# A nanobody against a Methanosarcina core-binding domain

A valine at the end of a helix, just ahead of two loop glycines, marks the binding site on this core-binding (CB) domain-containing protein from Methanosarcina. Beside it runs a helix bearing both leucines and acidic residues. All structures and binding effects described here are computed rather than measured, and may be mistaken.

Target sequence: MITINEAFRTFLSEQETCLKPDAFMDCEDVILLYEEFLELNAEDYLSDEDRALCTARPEDKSYFDVFGPEQLSSDGIKDFLEDYVVEVGGGKKLIGTAAKVFQNFFEWALEKGYIEEKAFETNNEILAKYRKRH

Starting nanobody: EVQLVESGGGLVQPGRSLTLSCAASGFNVRAQKTGWYRQAPGKQRELVAAIFLSSINYADSVKGRFTISRDNAKNSIYLQMNSLRPEDTALYYCARISYPGDKIYAVWGQGTQVTVSS

Numbering is sequential along each chain, not by antibody convention. In the starting model, the binder's CDR1 loop reaches from target Glu36 to that valine, Val88. CDR2 covers the glycines and target Asp29, while CDR3 lies along target Val86 and Glu87. Each variant is made from the running best, initially this design.

## CDR1 and its neighbouring loops

Serine in place of binder Asn28 is expected to weaken the complex greatly. This CDR1 asparagine rests against target Glu36 and hydrogen-bonds to it. Serine may be too short to do the same, although the variant yields no reliable bound structure to check. Asn28 stays.

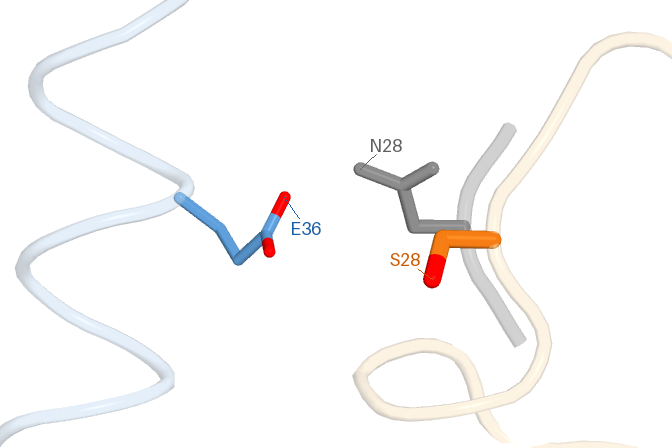
Serine (orange) in place of binder Asn28 (gray), with target Glu36 in blue. Each close-up shows one of several predicted models, with close polar atoms joined by dashes; the discussion ignores those that don't recur across predictions.

All told, the variant with threonine in place of binder Arg30 and methionine in place of Phe52 is predicted to bind far more weakly. Arg30 lies against target Leu32 and forms a salt bridge with Glu36, while Phe52, in CDR2, covers target Val88, Gly89, Gly90 and Leu94. The variant cannot be placed with confidence and is dropped. Losing the charge, the flat ring or both could be responsible.

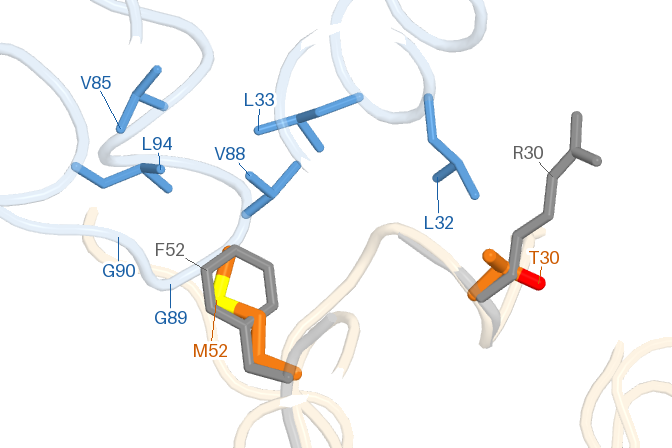
Threonine and methionine in place of binder Arg30 and Phe52, laid onto the earlier pose near target Leu32, Val88, Gly89, Gly90 and Leu94.

Should the binder carry phenylalanine in place of Leu53 and threonine in place of Tyr99, its predicted affinity falls sharply. Leu53, in CDR2, touches target Asp29. Tyr99, in CDR3, lies on target Gly89 and shares a backbone hydrogen bond with Val86. Crowding at the first position or lost surface at the second might explain why no dependable pose emerges. Neither change is kept.

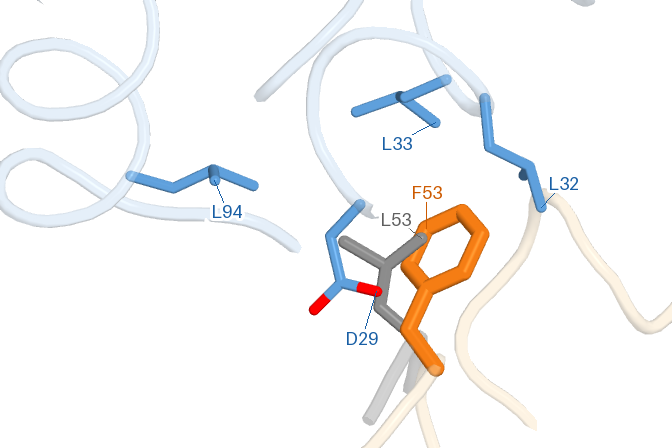
Phenylalanine in place of binder Leu53, laid onto the earlier pose beside target Asp29, Leu32, Leu33 and Leu94.

## Around target Val88 and the glycine loop

For the variant with asparagine in place of binder Lys33, computed affinity holds about steady. Lys33, in CDR1, hydrogen-bonds backbone to backbone with target Val88 and leans on Gly89. Asparagine only grazes Val88, and binder Gln32 and Phe52 lose their packing against target Val88 and Gly90, respectively. These losses do not account for the neutral result. The running best is unchanged.

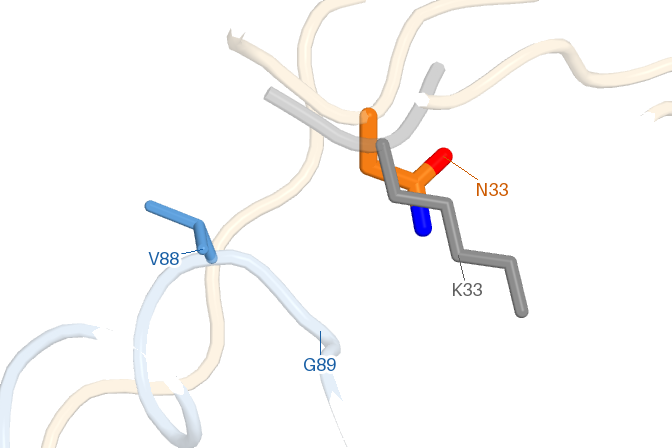
Asparagine in place of binder Lys33, beside target Val88 and Gly89.

The likely effect of tyrosine in place of binder Phe52 is much weaker modelled binding. Phenylalanine fits against target Val88, Leu94 and the glycines, whereas the tyrosine variant finds no convincing pose. The only addition is a hydroxyl, which suggests that this patch lacks either the room or a hydrogen-bond partner for it. Phe52 stays.

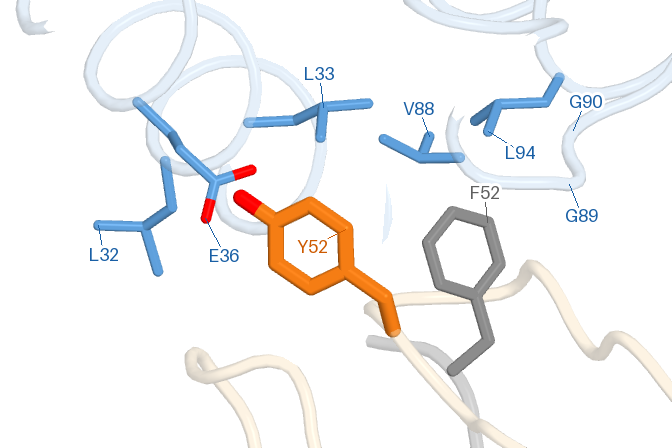
Tyrosine in place of binder Phe52, with target residues including Leu33, Val88, Gly89, Gly90 and Leu94.

Histidine in place of binder Pro100 is expected to strengthen the complex. This CDR3 proline brushes target Val86 and Glu87, and histidine brushes only Glu87, so the contacts offer little explanation. A freer backbone or a polar ring near the glutamate may help. This variant becomes the running best.

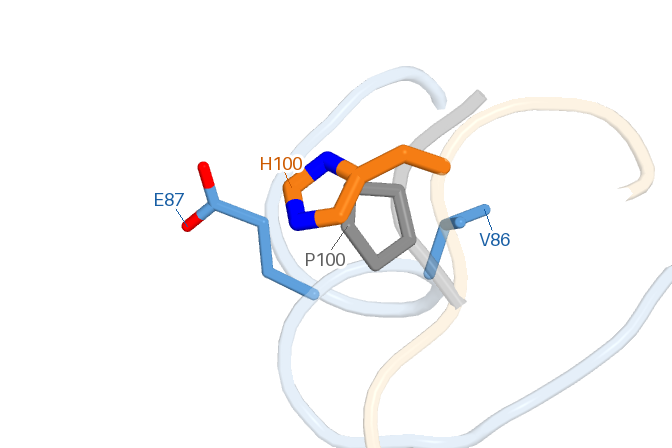
Histidine in place of binder Pro100, near target Val86 and Glu87.

All told, the variant with asparagine in place of binder Lys33 and aspartate in place of Ala106 is predicted to bind about as well as the running best. Here asparagine keeps the contacts of lysine and adds a hydrogen bond to the backbone of target Gly89. Position 106, in CDR3, makes no lasting contact before or after.

Binder Ser98 gains a hydrogen bond to the backbone of target Glu87, but binder Leu53 and Ser54 lose their packing against target Leu33 and Met25, respectively. Gains and losses may cancel, and neither change is carried forward.

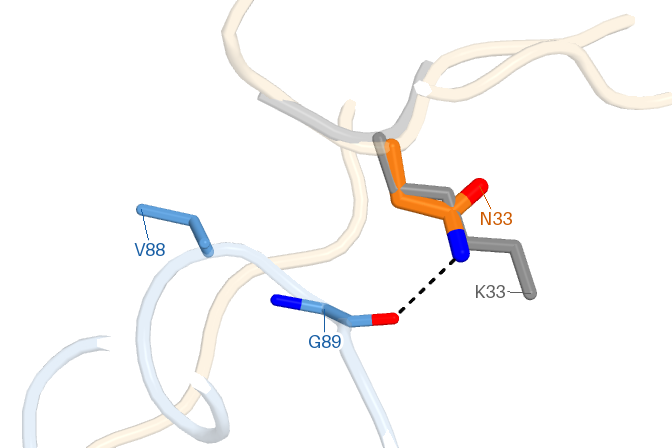
Asparagine in place of binder Lys33, with target Val88 and Gly89.

Should the binder carry aspartate in place of Gly101, its predicted affinity rises. Neither residue at this CDR3 position touches the target consistently, so direct contacts do not explain the gain. Aspartate is less flexible than glycine and might steady the loop. Asp101 joins His100 in the running best.

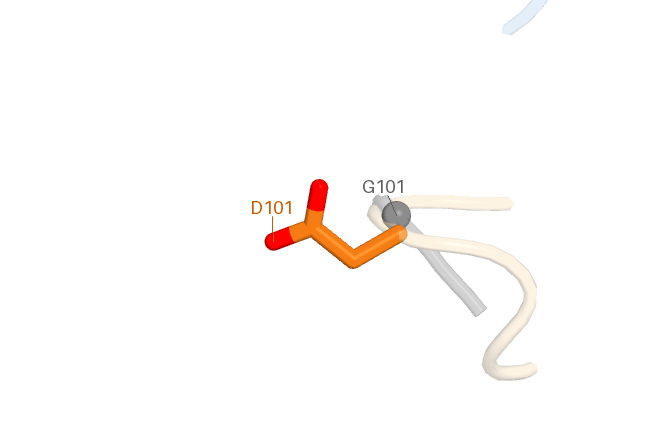
Aspartate in place of binder Gly101, with no target residue close enough to draw.

For asparagine in place of binder Lys33 on this new background, computed affinity declines steeply. The backbone bond to target Val88 disappears, leaving only glancing contact with Val88 and Gly89. Binder Gln32 trades its hold on Val88 for a hydrogen bond to target Tyr84, and binder Phe52 leaves Gly90, although binder Tyr99 gains packing and a backbone bond with target Glu87.

Similar losses are tolerated in the starting design, so the cost of this change seems to depend on the surrounding sequence. Lys33 stays.

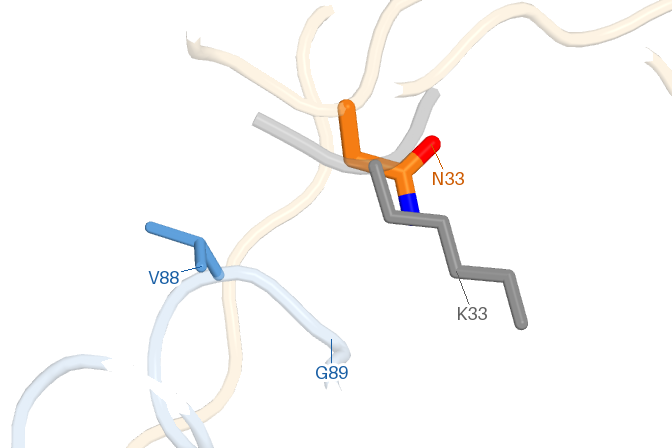
Asparagine in place of binder Lys33, next to target Val88 and Gly89.

## Between the acidic helix and target Val88

The likely effect of leucine in place of binder Ala31 is that modelled binding gets neither stronger nor weaker. Alanine, in CDR1, touches only target Glu36, while leucine also reaches Leu32 and Leu33. Binder Arg30 exchanges its salt bridge with target Glu36 for bridges with Glu28 and Asp29. Binder Leu53 shifts from target Leu33 to Leu94, and binder Gln32 loses its hydrogen bond to Val88. The extra nonpolar contact may merely pay for this rearrangement, and the variant is set aside.

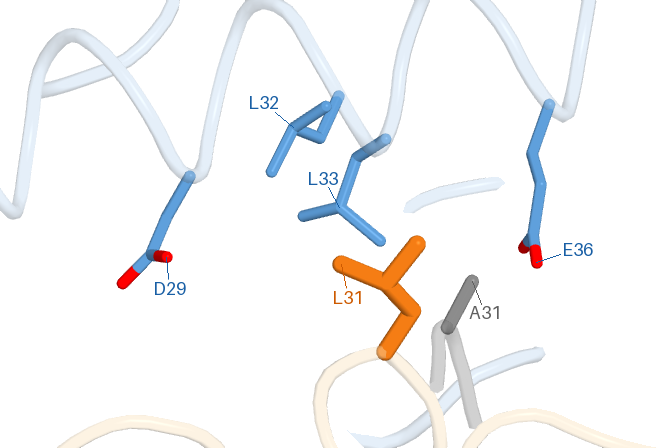
Leucine in place of binder Ala31, with target Asp29, Leu32, Leu33 and Glu36.

Tyrosine in place of binder Gln32, together with glutamate in place of Lys33, is expected to weaken the complex greatly. Tyrosine still lies against target Val88 but lacks the glutamine's hydrogen bond to its backbone. Glutamate scarcely meets Val88, giving up the backbone pairing and the Gly89 contact.

Elsewhere in the binder, Arg30 loses its bridge to target Glu36, Leu53 moves from target Leu33 to Leu94, and Tyr99 switches its backbone bond from target Val86 to Glu87. Lost hydrogen bonds and a charge reversal near an acidic surface are plausible causes, but the two changes cannot be separated. Both are dropped.

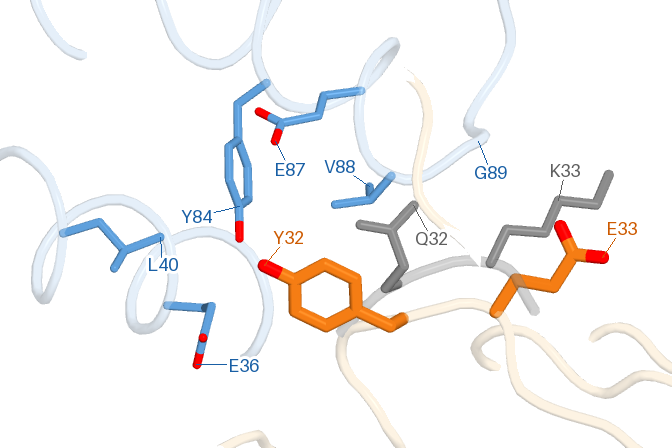
Tyrosine and glutamate in place of binder Gln32 and Lys33, with target residues including Glu36, Tyr84, Glu87, Val88 and Gly89.

All told, the variant with leucine in place of binder Gln32 is predicted to bind far more weakly. Glutamine both touches target Val88 and hydrogen-bonds to its backbone, whereas leucine gives no trustworthy pose. That bond also vanishes in the Leu31 variant without a net penalty, so glutamine's shape or polarity may matter beyond the bond itself. Gln32 stays.

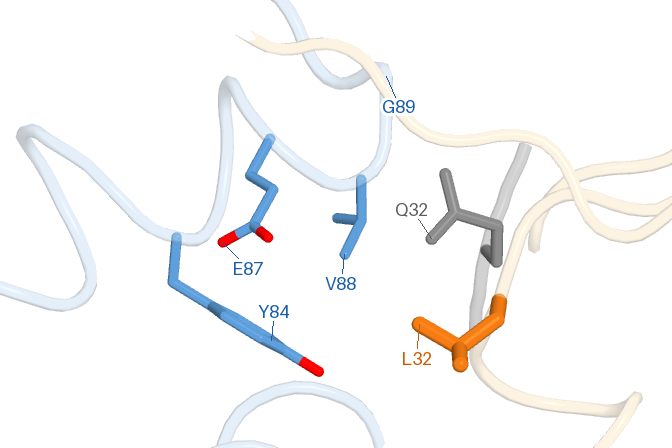
Leucine in place of binder Gln32, near target Tyr84, Glu87, Val88 and Gly89.

Should the binder carry proline in place of Leu53 and valine in place of Ile97, its predicted affinity falls a long way. Leu53 rests on target Asp29 and Leu33, while Ile97, in CDR3, skims target Glu87, Val88 and Gly89. Proline could distort CDR2, and the smaller valine could loosen CDR3, but the variant has no reliable pose and neither change is tested alone. The running best stands.

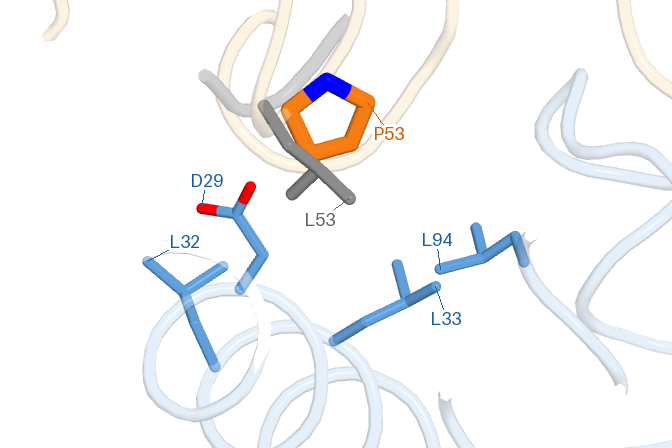
Proline in place of binder Leu53, laid onto the earlier pose near target Asp29, Leu32, Leu33 and Leu94.

## The helix face and the binder's periphery

For the variant with leucine in place of binder Ala31 and aspartate in place of Asn57, computed affinity improves. Leucine again extends the contact from target Glu36 to Leu32 and Leu33, with the same rearrangements of binder Arg30, Gln32 and Leu53. Position 57, in CDR2, has no persistent target contact in either form.

Since leucine alone is neutral on this background, aspartate appears to make the difference, by itself or together with leucine. The contacts do not show how. Both changes enter the running best.

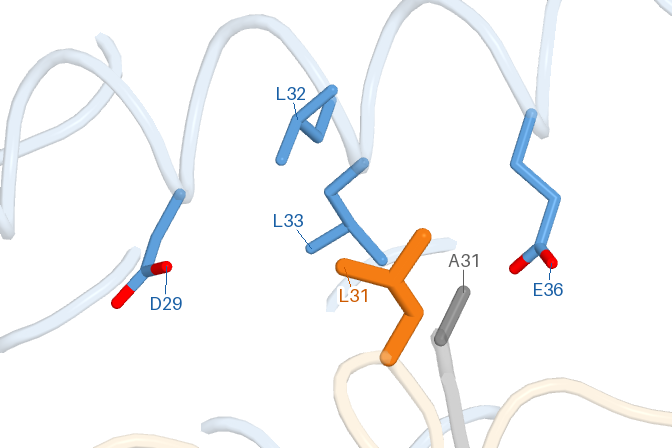
Leucine in place of binder Ala31, beside target Asp29, Leu32, Leu33 and Glu36.

The likely effect of glutamate in place of binder Ile104 is that modelled binding stays about the same. Neither side chain at this CDR3 position keeps in touch with the target, which may be why such different chemistry is tolerated. Ile104 is retained.

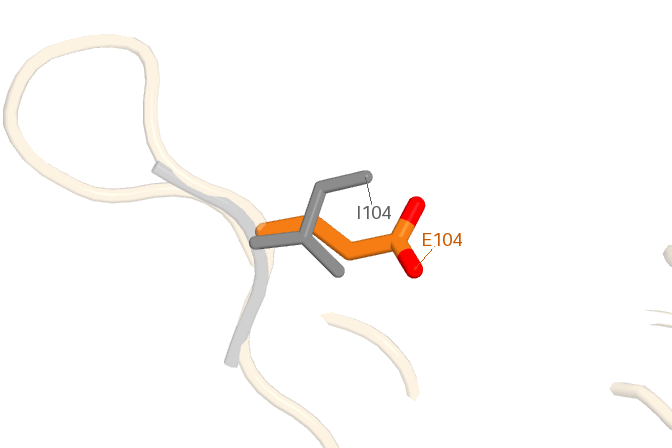
Glutamate in place of binder Ile104, with no target residue near enough to draw.

## The whole interface

The best design overall carries Leu31, Asp57, His100 and Asp101, and is predicted to bind far better than the starting nanobody.

Final sequence: EVQLVESGGGLVQPGRSLTLSCAASGFNVRLQKTGWYRQAPGKQRELVAAIFLSSIDYADSVKGRFTISRDNAKNSIYLQMNSLRPEDTALYYCARISYHDDKIYAVWGQGTQVTVSS

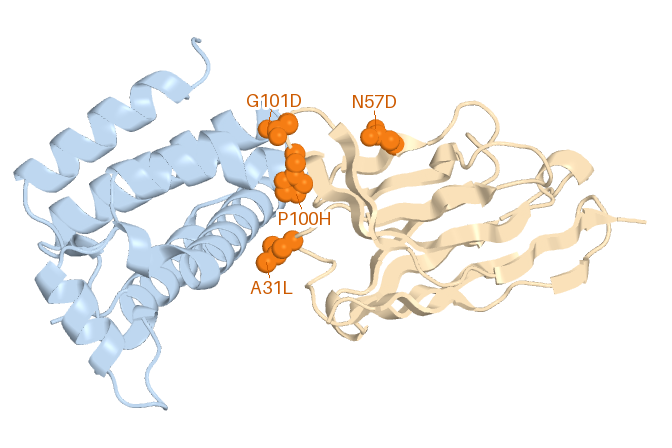
The final complex, with the target pale blue, the binder pale orange and the side chains that differ from the start as orange spheres.

In this confidently modelled complex, the binder holds two neighbouring surfaces. Along the acidic helix, the predictions favor a positive charge beside aliphatic side chains. Binder Arg30 bridges target Glu28 and Asp29, binder Leu31 covers target Leu32, Leu33 and Glu36, and binder Leu53 meets target Asp29 and Leu94. Leu31 accompanies a gain only when paired with Asp57.

Around target Val88 and the glycines, the predictions favor a nonpolar aromatic ring at binder position 52, glutamine at 32 and lysine at 33. Binder Lys33 and Tyr99 pair their backbones with target Val88 and Glu87, respectively. Histidine is preferred at binder position 100, where in the final model it lies against Glu87 and hydrogen-bonds to it. Aspartates at binder positions 57 and 101 are favored despite making no steady contact, so an acidic site does not rule out acidic residues at the binder's periphery.

The predictions argue against adding a hydroxyl to binder Phe52, putting leucine at 32, or shortening Asn28 to serine, even though Asn28 is not among the final contacts. Asparagine at 33 is neutral at best. The paired changes that remove Arg30, replace Leu53 or reverse the charge of Lys33 are also disfavored, although no single member of those pairs can be blamed.